Biochemist: The target is a Pseudomonas CdiI immunity protein domain-containing protein, and the binder is a 67-residue minibinder.

Target sequence: MNKPLTELQQFFGAYFNQDWTEEYSSADEVIDSFLQDSSKDVIISVKKEILELINSYTNESDLQENLLYEQYCYYYYSHQWPSGLLWLSHIMKKFDKYLNTMKF

Starting design: MLERLQARLAKLIARREAIVEEHTRTYMEKGLSDDEDRAFTEAEDLNDELIEAQKGRIAREKAELAQ

Predicted complex (target, then binder):
């Protein structure tokens, strides 16, 4: 049985695709669009996968390579962020803020 | 939510179609190396998977609304 895409792969592949700048003006707009499109369960799943990814890599070069080639993320975060760890942490903070506004 | 999910599906389909169009145009204009052909095929496959996943999200949302 083929493994389906993870929730993280779906987030990055669908929203941070190779042509994402044709639809969005900034990476934060992309993240906000994903949040508005997503159920609570999906957001929690993606956050969990981001945390697992951060915990799996201590080398910035390996993390950067994983994000592009394994997670299909075409945002070159190094232009605005000192590291993938800091950018991914930013994503998780945005997720937490959004989840706090959702009714359980 | 359903309207946003359907709009996203339409965008994914349009992107898949654009990739196929570029794949075809590149082949006809200059041909493709093995690496270029593989890159196009992988992008098409990924986007097919993204489309199917999005259809699944839409189906689940419809089922939840019917409860």
């Amino acid at each position: 049985m083929n493994k389906p895409l993870t929730e993280l792969q779906q987030f990055f592949g669908a929203y941070f695709n190779q042509d994402w700048t044709e639809e969005y003006s900034s990476a934060d707009e992309v993240i906000d669009s994903f949040l508005q499109d997503s159920s609570k369960d999906v957001i929690i799943s993606v956050k969990k996968e981001i945390l697992e990814l951060i915990n799996s890599y201590t080398n910035e070069s390996d993390l950067q390579e994983n994000l592009l080639y394994e997670q299909y993320c075409y945002y070159y975060y190094s232009h605005q962020w000192p590291s993938g760890l800091l950018w991914l942490s930013h994503i998780m903070k945005k997720f937490d803020k959004y989840l706090n506004t959702m009714k359980f | 939510m359903l309207e946003r999910l359907q709009a996203r599906l339409a965008k994914l389909i349009a992107r898949r179609e654009a990739i196929v169009e570029e794949h075809t145009r590149t082949y006809m204009e200059k041909g493709l190396s093995d690496d270029e052909d593989r890159a196009f095929t992988e992008a098409e496959d990924l986007n097919d998977e993204l489309i199917e996943a999005q259809k699944g999200r839409i189906a689940r949302e419809k089922a939840e609304l019917a409860q």

How does the binder sit?

Structural biologist: It presents two helices. On the first, R4, R8, K11 and R15 form salt bridges with the target's acidic D37, E23 and D19, while L12 rests against target A14. On the second, L46, E49 and L50 gather around target L5, and R57 reaches target E7 and Q10. All structures and binding effects here are computed predictions, not measurements.

Biochemist: What should R8K, L46Y and N47Y together do to predicted target engagement?

Structural biologist: Probably weaken it greatly. Binder R8 links target E23, D37 and Y24, L46 lies against target L5 and Y72, and N47 has no stable partner. The variant has no reliable placement, so no single swap can be blamed. We keep the starting design.

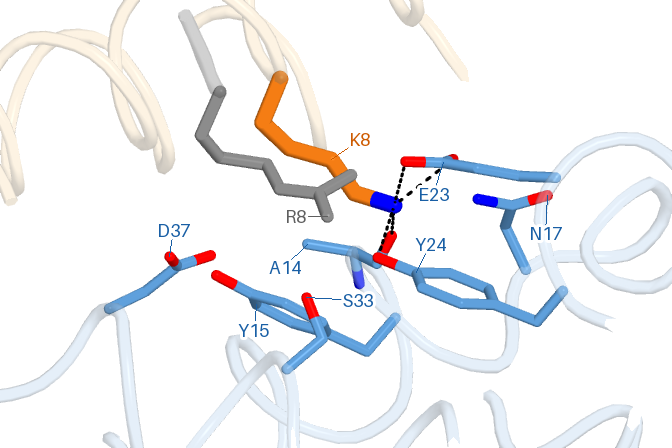
R8K near target Y15, E23, Y24 and D37, with the old side chain gray, the new one orange and target residues blue. In every panel, a dashed line is a polar contact in that particular model; the text counts only contacts that most of the models share.

Biochemist: Is R57H predicted to bind the target less well?

Structural biologist: No, better binding is predicted. Arginine makes a salt bridge to target E7 and a hydrogen bond to Q10; histidine hydrogen-bonds to both. The compact ring may fit this polar spot better, although binder R4 loses its hydrogen bond to the side chain of target Q36. This becomes the working design.

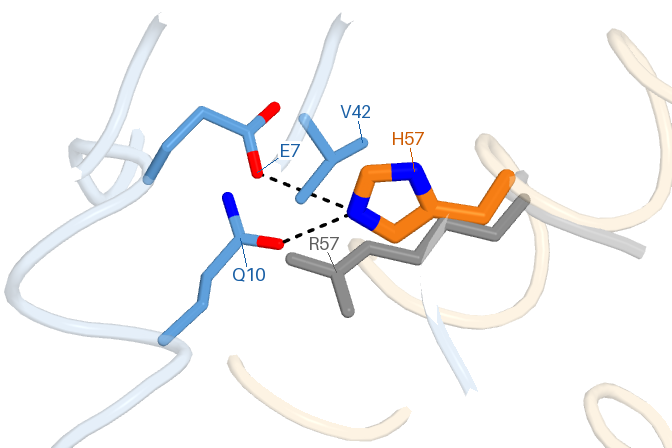
R57H beside target E7, Q10 and V42.

Biochemist: Any predicted binding penalty from L5H, R15E and H57Y?

Structural biologist: Yes, a large predicted penalty, so we drop them. Binder L5 only grazes target D37, but R15 pairs with target D19, and H57 bonds to E7 and Q10. Glutamate could repel D19, though that is a guess with three swaps and no dependable pose.

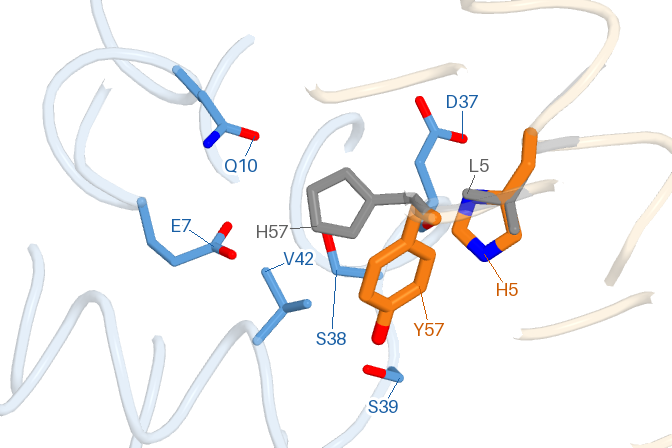
H57Y and L5H, overlaid on the earlier design's pose, near target E7, Q10, D37 and V42.

Biochemist: Which way does the computed affinity move with R15L?

Structural biologist: Sharply downward in the prediction. Leucine touches target N17 and D19 but cannot keep the salt bridge. Binder L50 also loses contact with target Q10, and H57 its bond to E7. This patch seems to want a polar partner, and R15 stays.

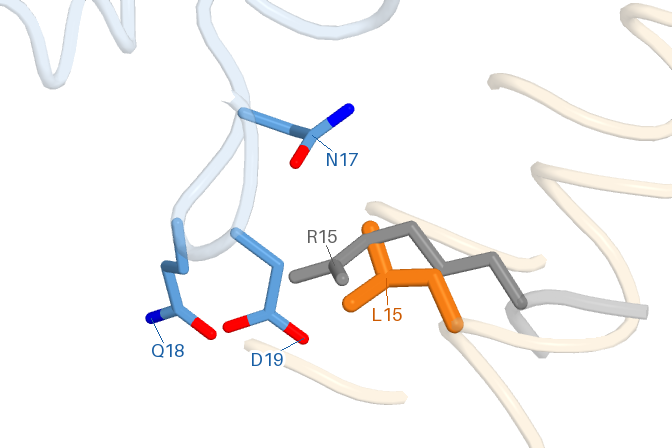
R15L beside target N17, Q18 and D19.

Biochemist: Is R8Y expected to make a stronger or weaker binder?

Structural biologist: Much weaker, as modelled. Tyrosine keeps contact with target Y15 and hydrogen-bonds to the A14 backbone, but gives up arginine's links to E23 and Y24. Binder E64 also ends up near the like-charged target D41. The rigid ring may fit poorly here, and we leave it out.

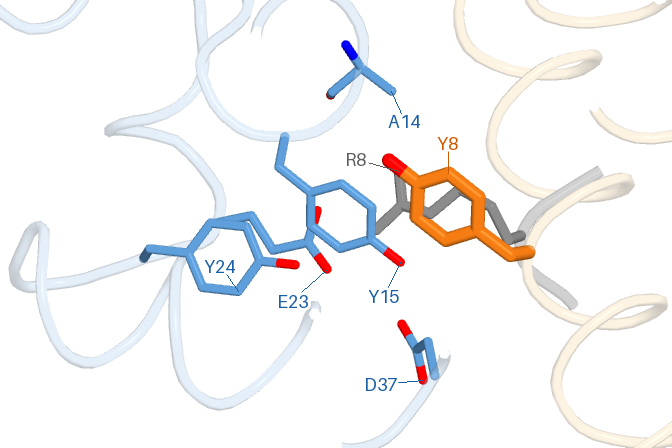
R8Y among target A14, Y15, E23 and Y24.

Biochemist: What do you predict for engagement with M1V, R15Y and A53S?

Structural biologist: Weaker engagement is predicted. Valine only brushes target S38, which methionine lies against. Tyrosine trades the salt bridge with target D19 for a hydrogen bond, and serine touches target Q10 as alanine does. Either of the first two could be costly, and none is kept.

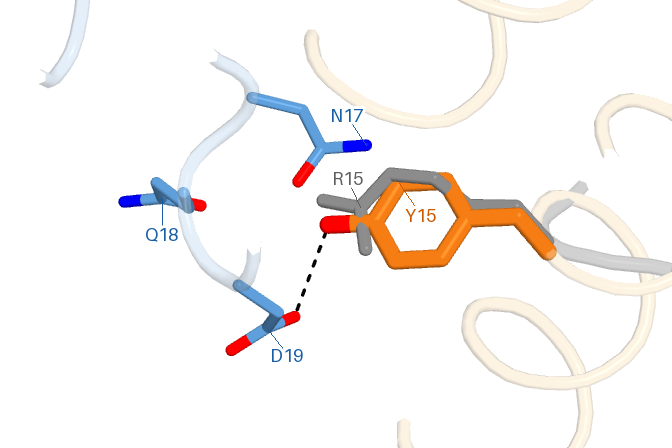
R15Y beside target N17, Q18 and D19.

Biochemist: Is E49L expected to bind less well than the working design?

Structural biologist: No, comparable binding is expected. Glutamate and leucine both lie against target L5, so the charge appears dispensable, yet a greasier side chain brings no clear gain. E49 stays at this step.

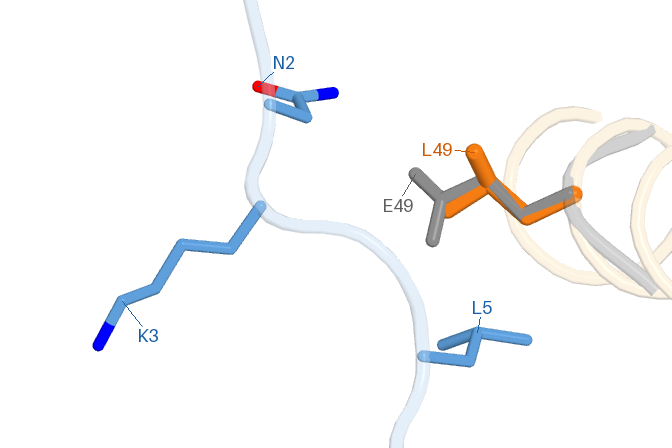
E49L near target N2, K3 and L5.

Biochemist: Is there a cost to R8K, Q54T and H57R?

Structural biologist: Yes, a predicted penalty. Lysine preserves arginine's contacts with target Y15, E23 and Y24 and adds A14, while position 54 has no steady partner either way. Arginine at 57 loses histidine's hydrogen bonds to target E7 and Q10. That reversal is the likeliest cause, given the earlier R57H result. We discard the set.

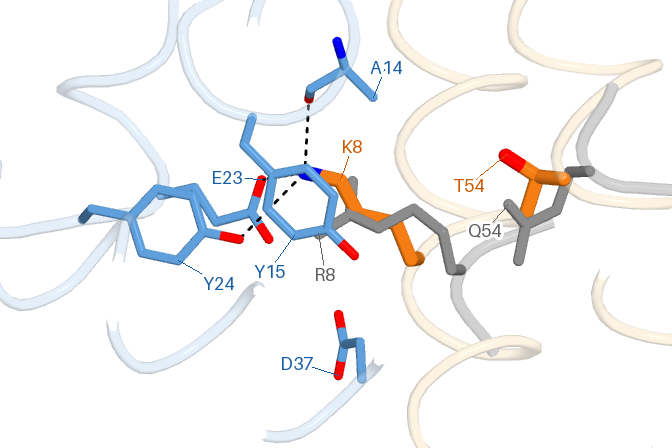
R8K and Q54T, with target A14, Y15, E23, Y24 and D37.

Biochemist: Where does the modelled affinity go with L50N?

Structural biologist: Far downward, by prediction. Binder L50 nestles among target L5, Q10, G13 and A14, and with asparagine the binder finds no convincing placement. Glycine and alanine leave room for a nonpolar side chain, and burying an amide there is probably costly. L50 stays.

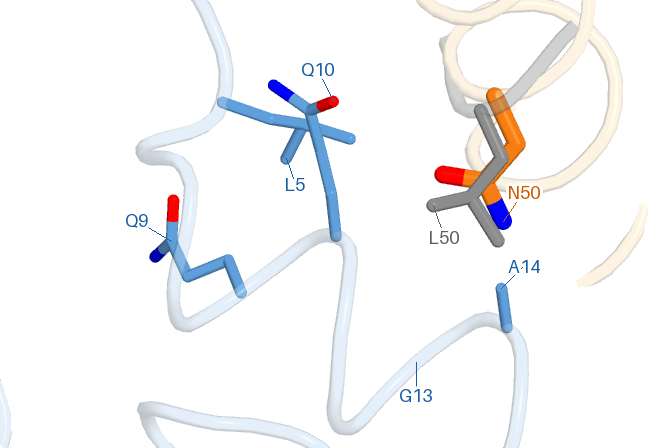
L50N, overlaid on the earlier design's pose, among target L5, Q10, G13 and A14.

Biochemist: With I19T and A53G, would you predict a stronger or weaker binder?

Structural biologist: Stronger, as computed. Position 19 has no lasting target contact before or after, and glycine at 53 eases off target Q10. Elsewhere, binder R4 regains its bond to target Q36, binder L5 meets D37 and E49 meets N2, while H57 loses its bond to Q10. The binder may settle differently, but neither swap can take the credit alone. Both enter the working design.

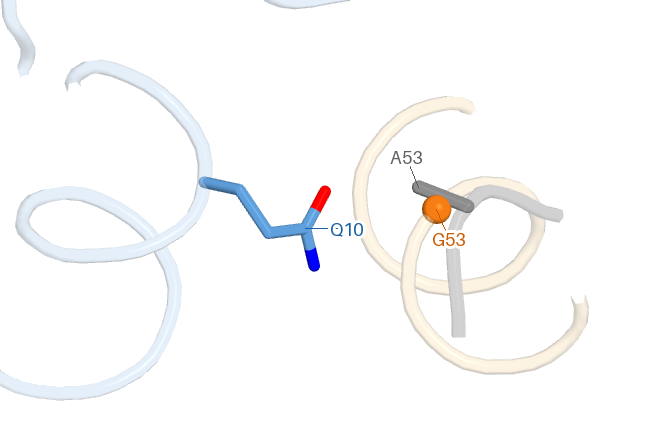
A53G beside target Q10.

Biochemist: What is the likely effect of D45P and L46A on engagement?

Structural biologist: Much weaker engagement, by prediction. Alanine loses leucine's contacts with target L5 and Y72. Proline merely skims target N2 and could distort the binder's second helix. Either might account for the drop, and we keep neither.

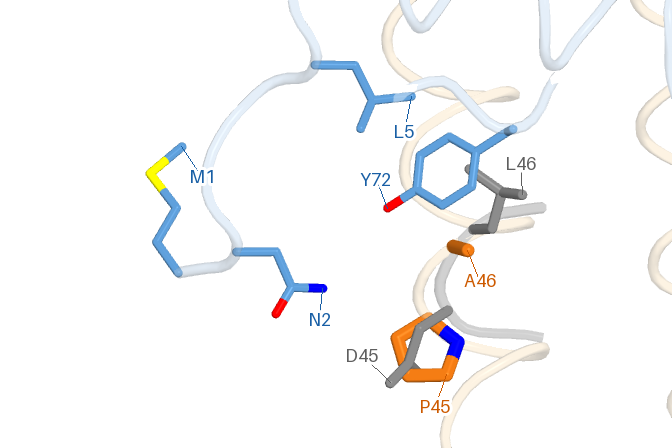
L46A and D45P near target M1, N2, L5 and Y72.

Biochemist: Do you expect H57Q to bind less well?

Structural biologist: Yes, weaker binding is predicted. Histidine now hydrogen-bonds to target E7 and leans on V42. Glutamine loses the bond and hardly reaches the valine. Polarity alone seems insufficient without the ring's shape, so H57 remains.

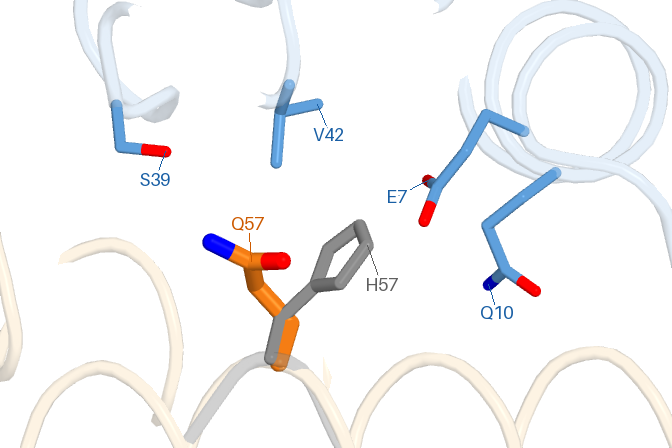
H57Q near target E7, Q10 and V42.

Biochemist: Does R8M carry a predicted binding penalty?

Structural biologist: None; it's a predicted bonus. Methionine keeps the contact with target Y15 while giving up the links to E23 and Y24. Binder R15 exchanges its D19 salt bridge for hydrogen bonds to the backbone of target G13 and A14, and binder L5 eases away from D37. Since tyrosine loses the same links and fares poorly, I infer that a flexible, nonpolar chain suits this spot. M8 joins the working design.

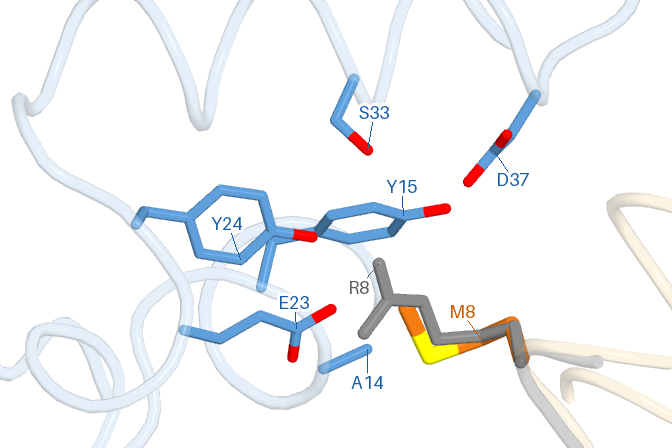
R8M among target A14, Y15, E23 and Y24.

Biochemist: In which direction do K30R, N47K and E49L move the computed affinity?

Structural biologist: Upward, in the prediction. Leucine at 49 covers target N2 as well as L5, while positions 30 and 47 make no steady target contact, and R15 loses its bond to target G13. E49L alone is neutral in the earlier design, so the contacts don't settle the cause. Added positive charge might suit this acidic surface. All three carry forward.

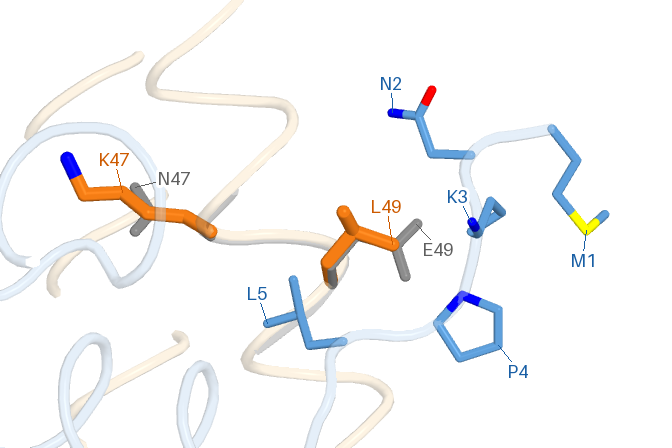
E49L and N47K near target N2, K3, P4 and L5.

Biochemist: Would you expect K11F, R15G and L49K to give a stronger or weaker binder?

Structural biologist: A far weaker one, as modelled. Phenylalanine touches target N17 and E23 but forfeits lysine's salt bridge. Glycine loses arginine's hold on target A14 and N17, and lysine at 49 keeps target L5 but loses N2. The damage may be shared, and the working design stands.

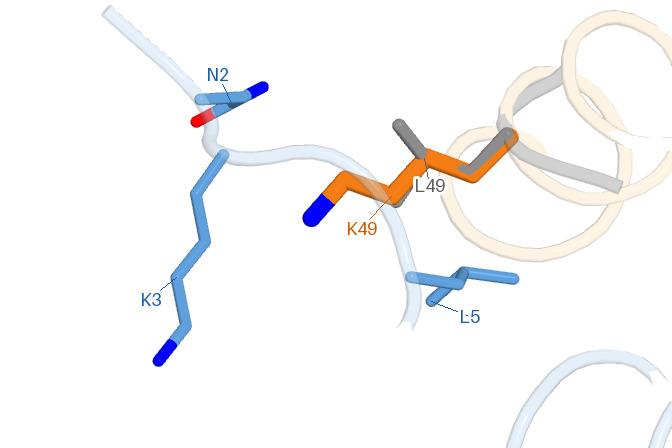
L49K beside target N2, K3 and L5.

Biochemist: What would L5F, L46I and L50P do to predicted engagement?

Structural biologist: Probably weaken it severely. No trustworthy pose emerges. Binder L5 is marginal, but L46 and L50 both cover target L5, and the L50 backbone hydrogen-bonds to target Q10. Helix-breaking proline is my main suspect, though it isn't tested alone. We keep the leucines.

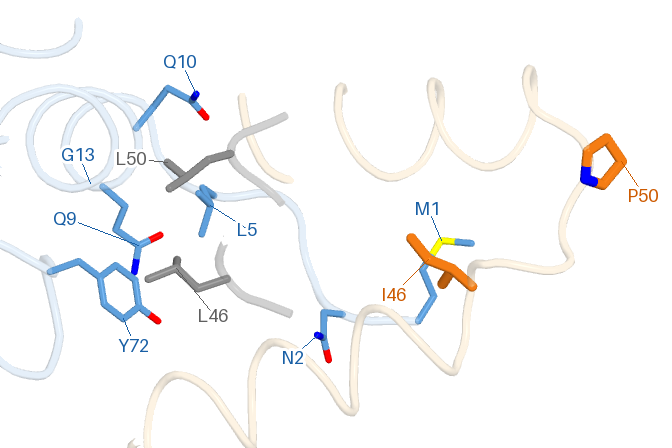
L50P and L46I, overlaid on the earlier design's pose, near target L5, Q10, G13 and Y72.

Biochemist: Would you expect D45N to bind less well?

Structural biologist: No, I expect comparable binding. Aspartate only grazes target N2 and asparagine has no steady contact, so this charge seems to matter little. D45 stays.

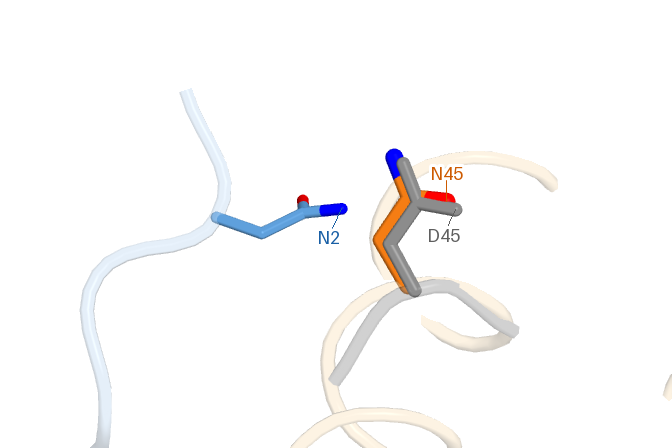
D45N near target N2.

Biochemist: Which design comes out best overall?

Structural biologist: The one carrying R8M, I19T, K30R, N47K, E49L, A53G and R57H. It is predicted to bind far better than the start, with a confidently modelled interface.

Final design: MLERLQAMLAKLIARREATVEEHTRTYMERGLSDDEDRAFTEAEDLKDLLIEGQKGHIAREKAELAQ

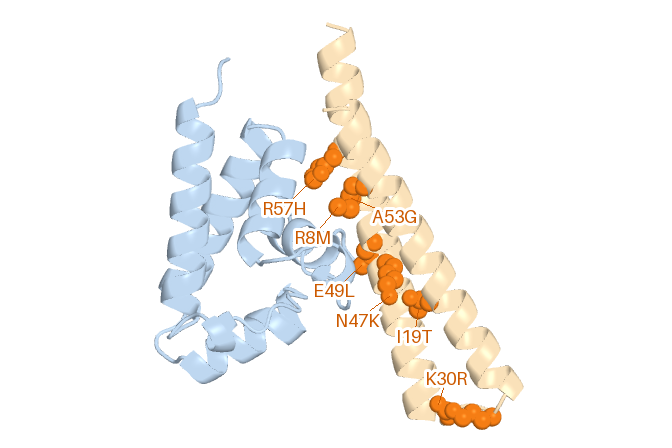
The final complex, with the target pale blue, the binder pale orange and side chains that differ from the start as orange spheres.

Biochemist: So what does this target want from a binder?

Structural biologist: The predictions favor nonpolar contacts framed by polar ones. On the binder's second helix, that means leucine at 50 against target L5, Q10, G13 and A14, and leucine at 46 against target L5 and Y72. Histidine at 57 meets target E7 and V42, with R60 also pairing with E7. Position 49 accepts either leucine or glutamate.

On the first helix, they favor methionine at 8 against target Y15, and arginine at 15 reaching target N17 and the A14 backbone. Binder R4 and K11 keep salt bridges to target D37 and E23, and L12 covers A14, though none of these is tested alone.

They argue against asparagine at 50, tyrosine at 8, leucine at 15, and glutamine or arginine at 57. Prolines in the second helix and a trimmed side chain at 46 also look risky, on evidence from combined swaps. A salt bridge is not automatically worth keeping: at both 8 and 57, predicted binding improves when one gives way to a side chain that seems to fit better.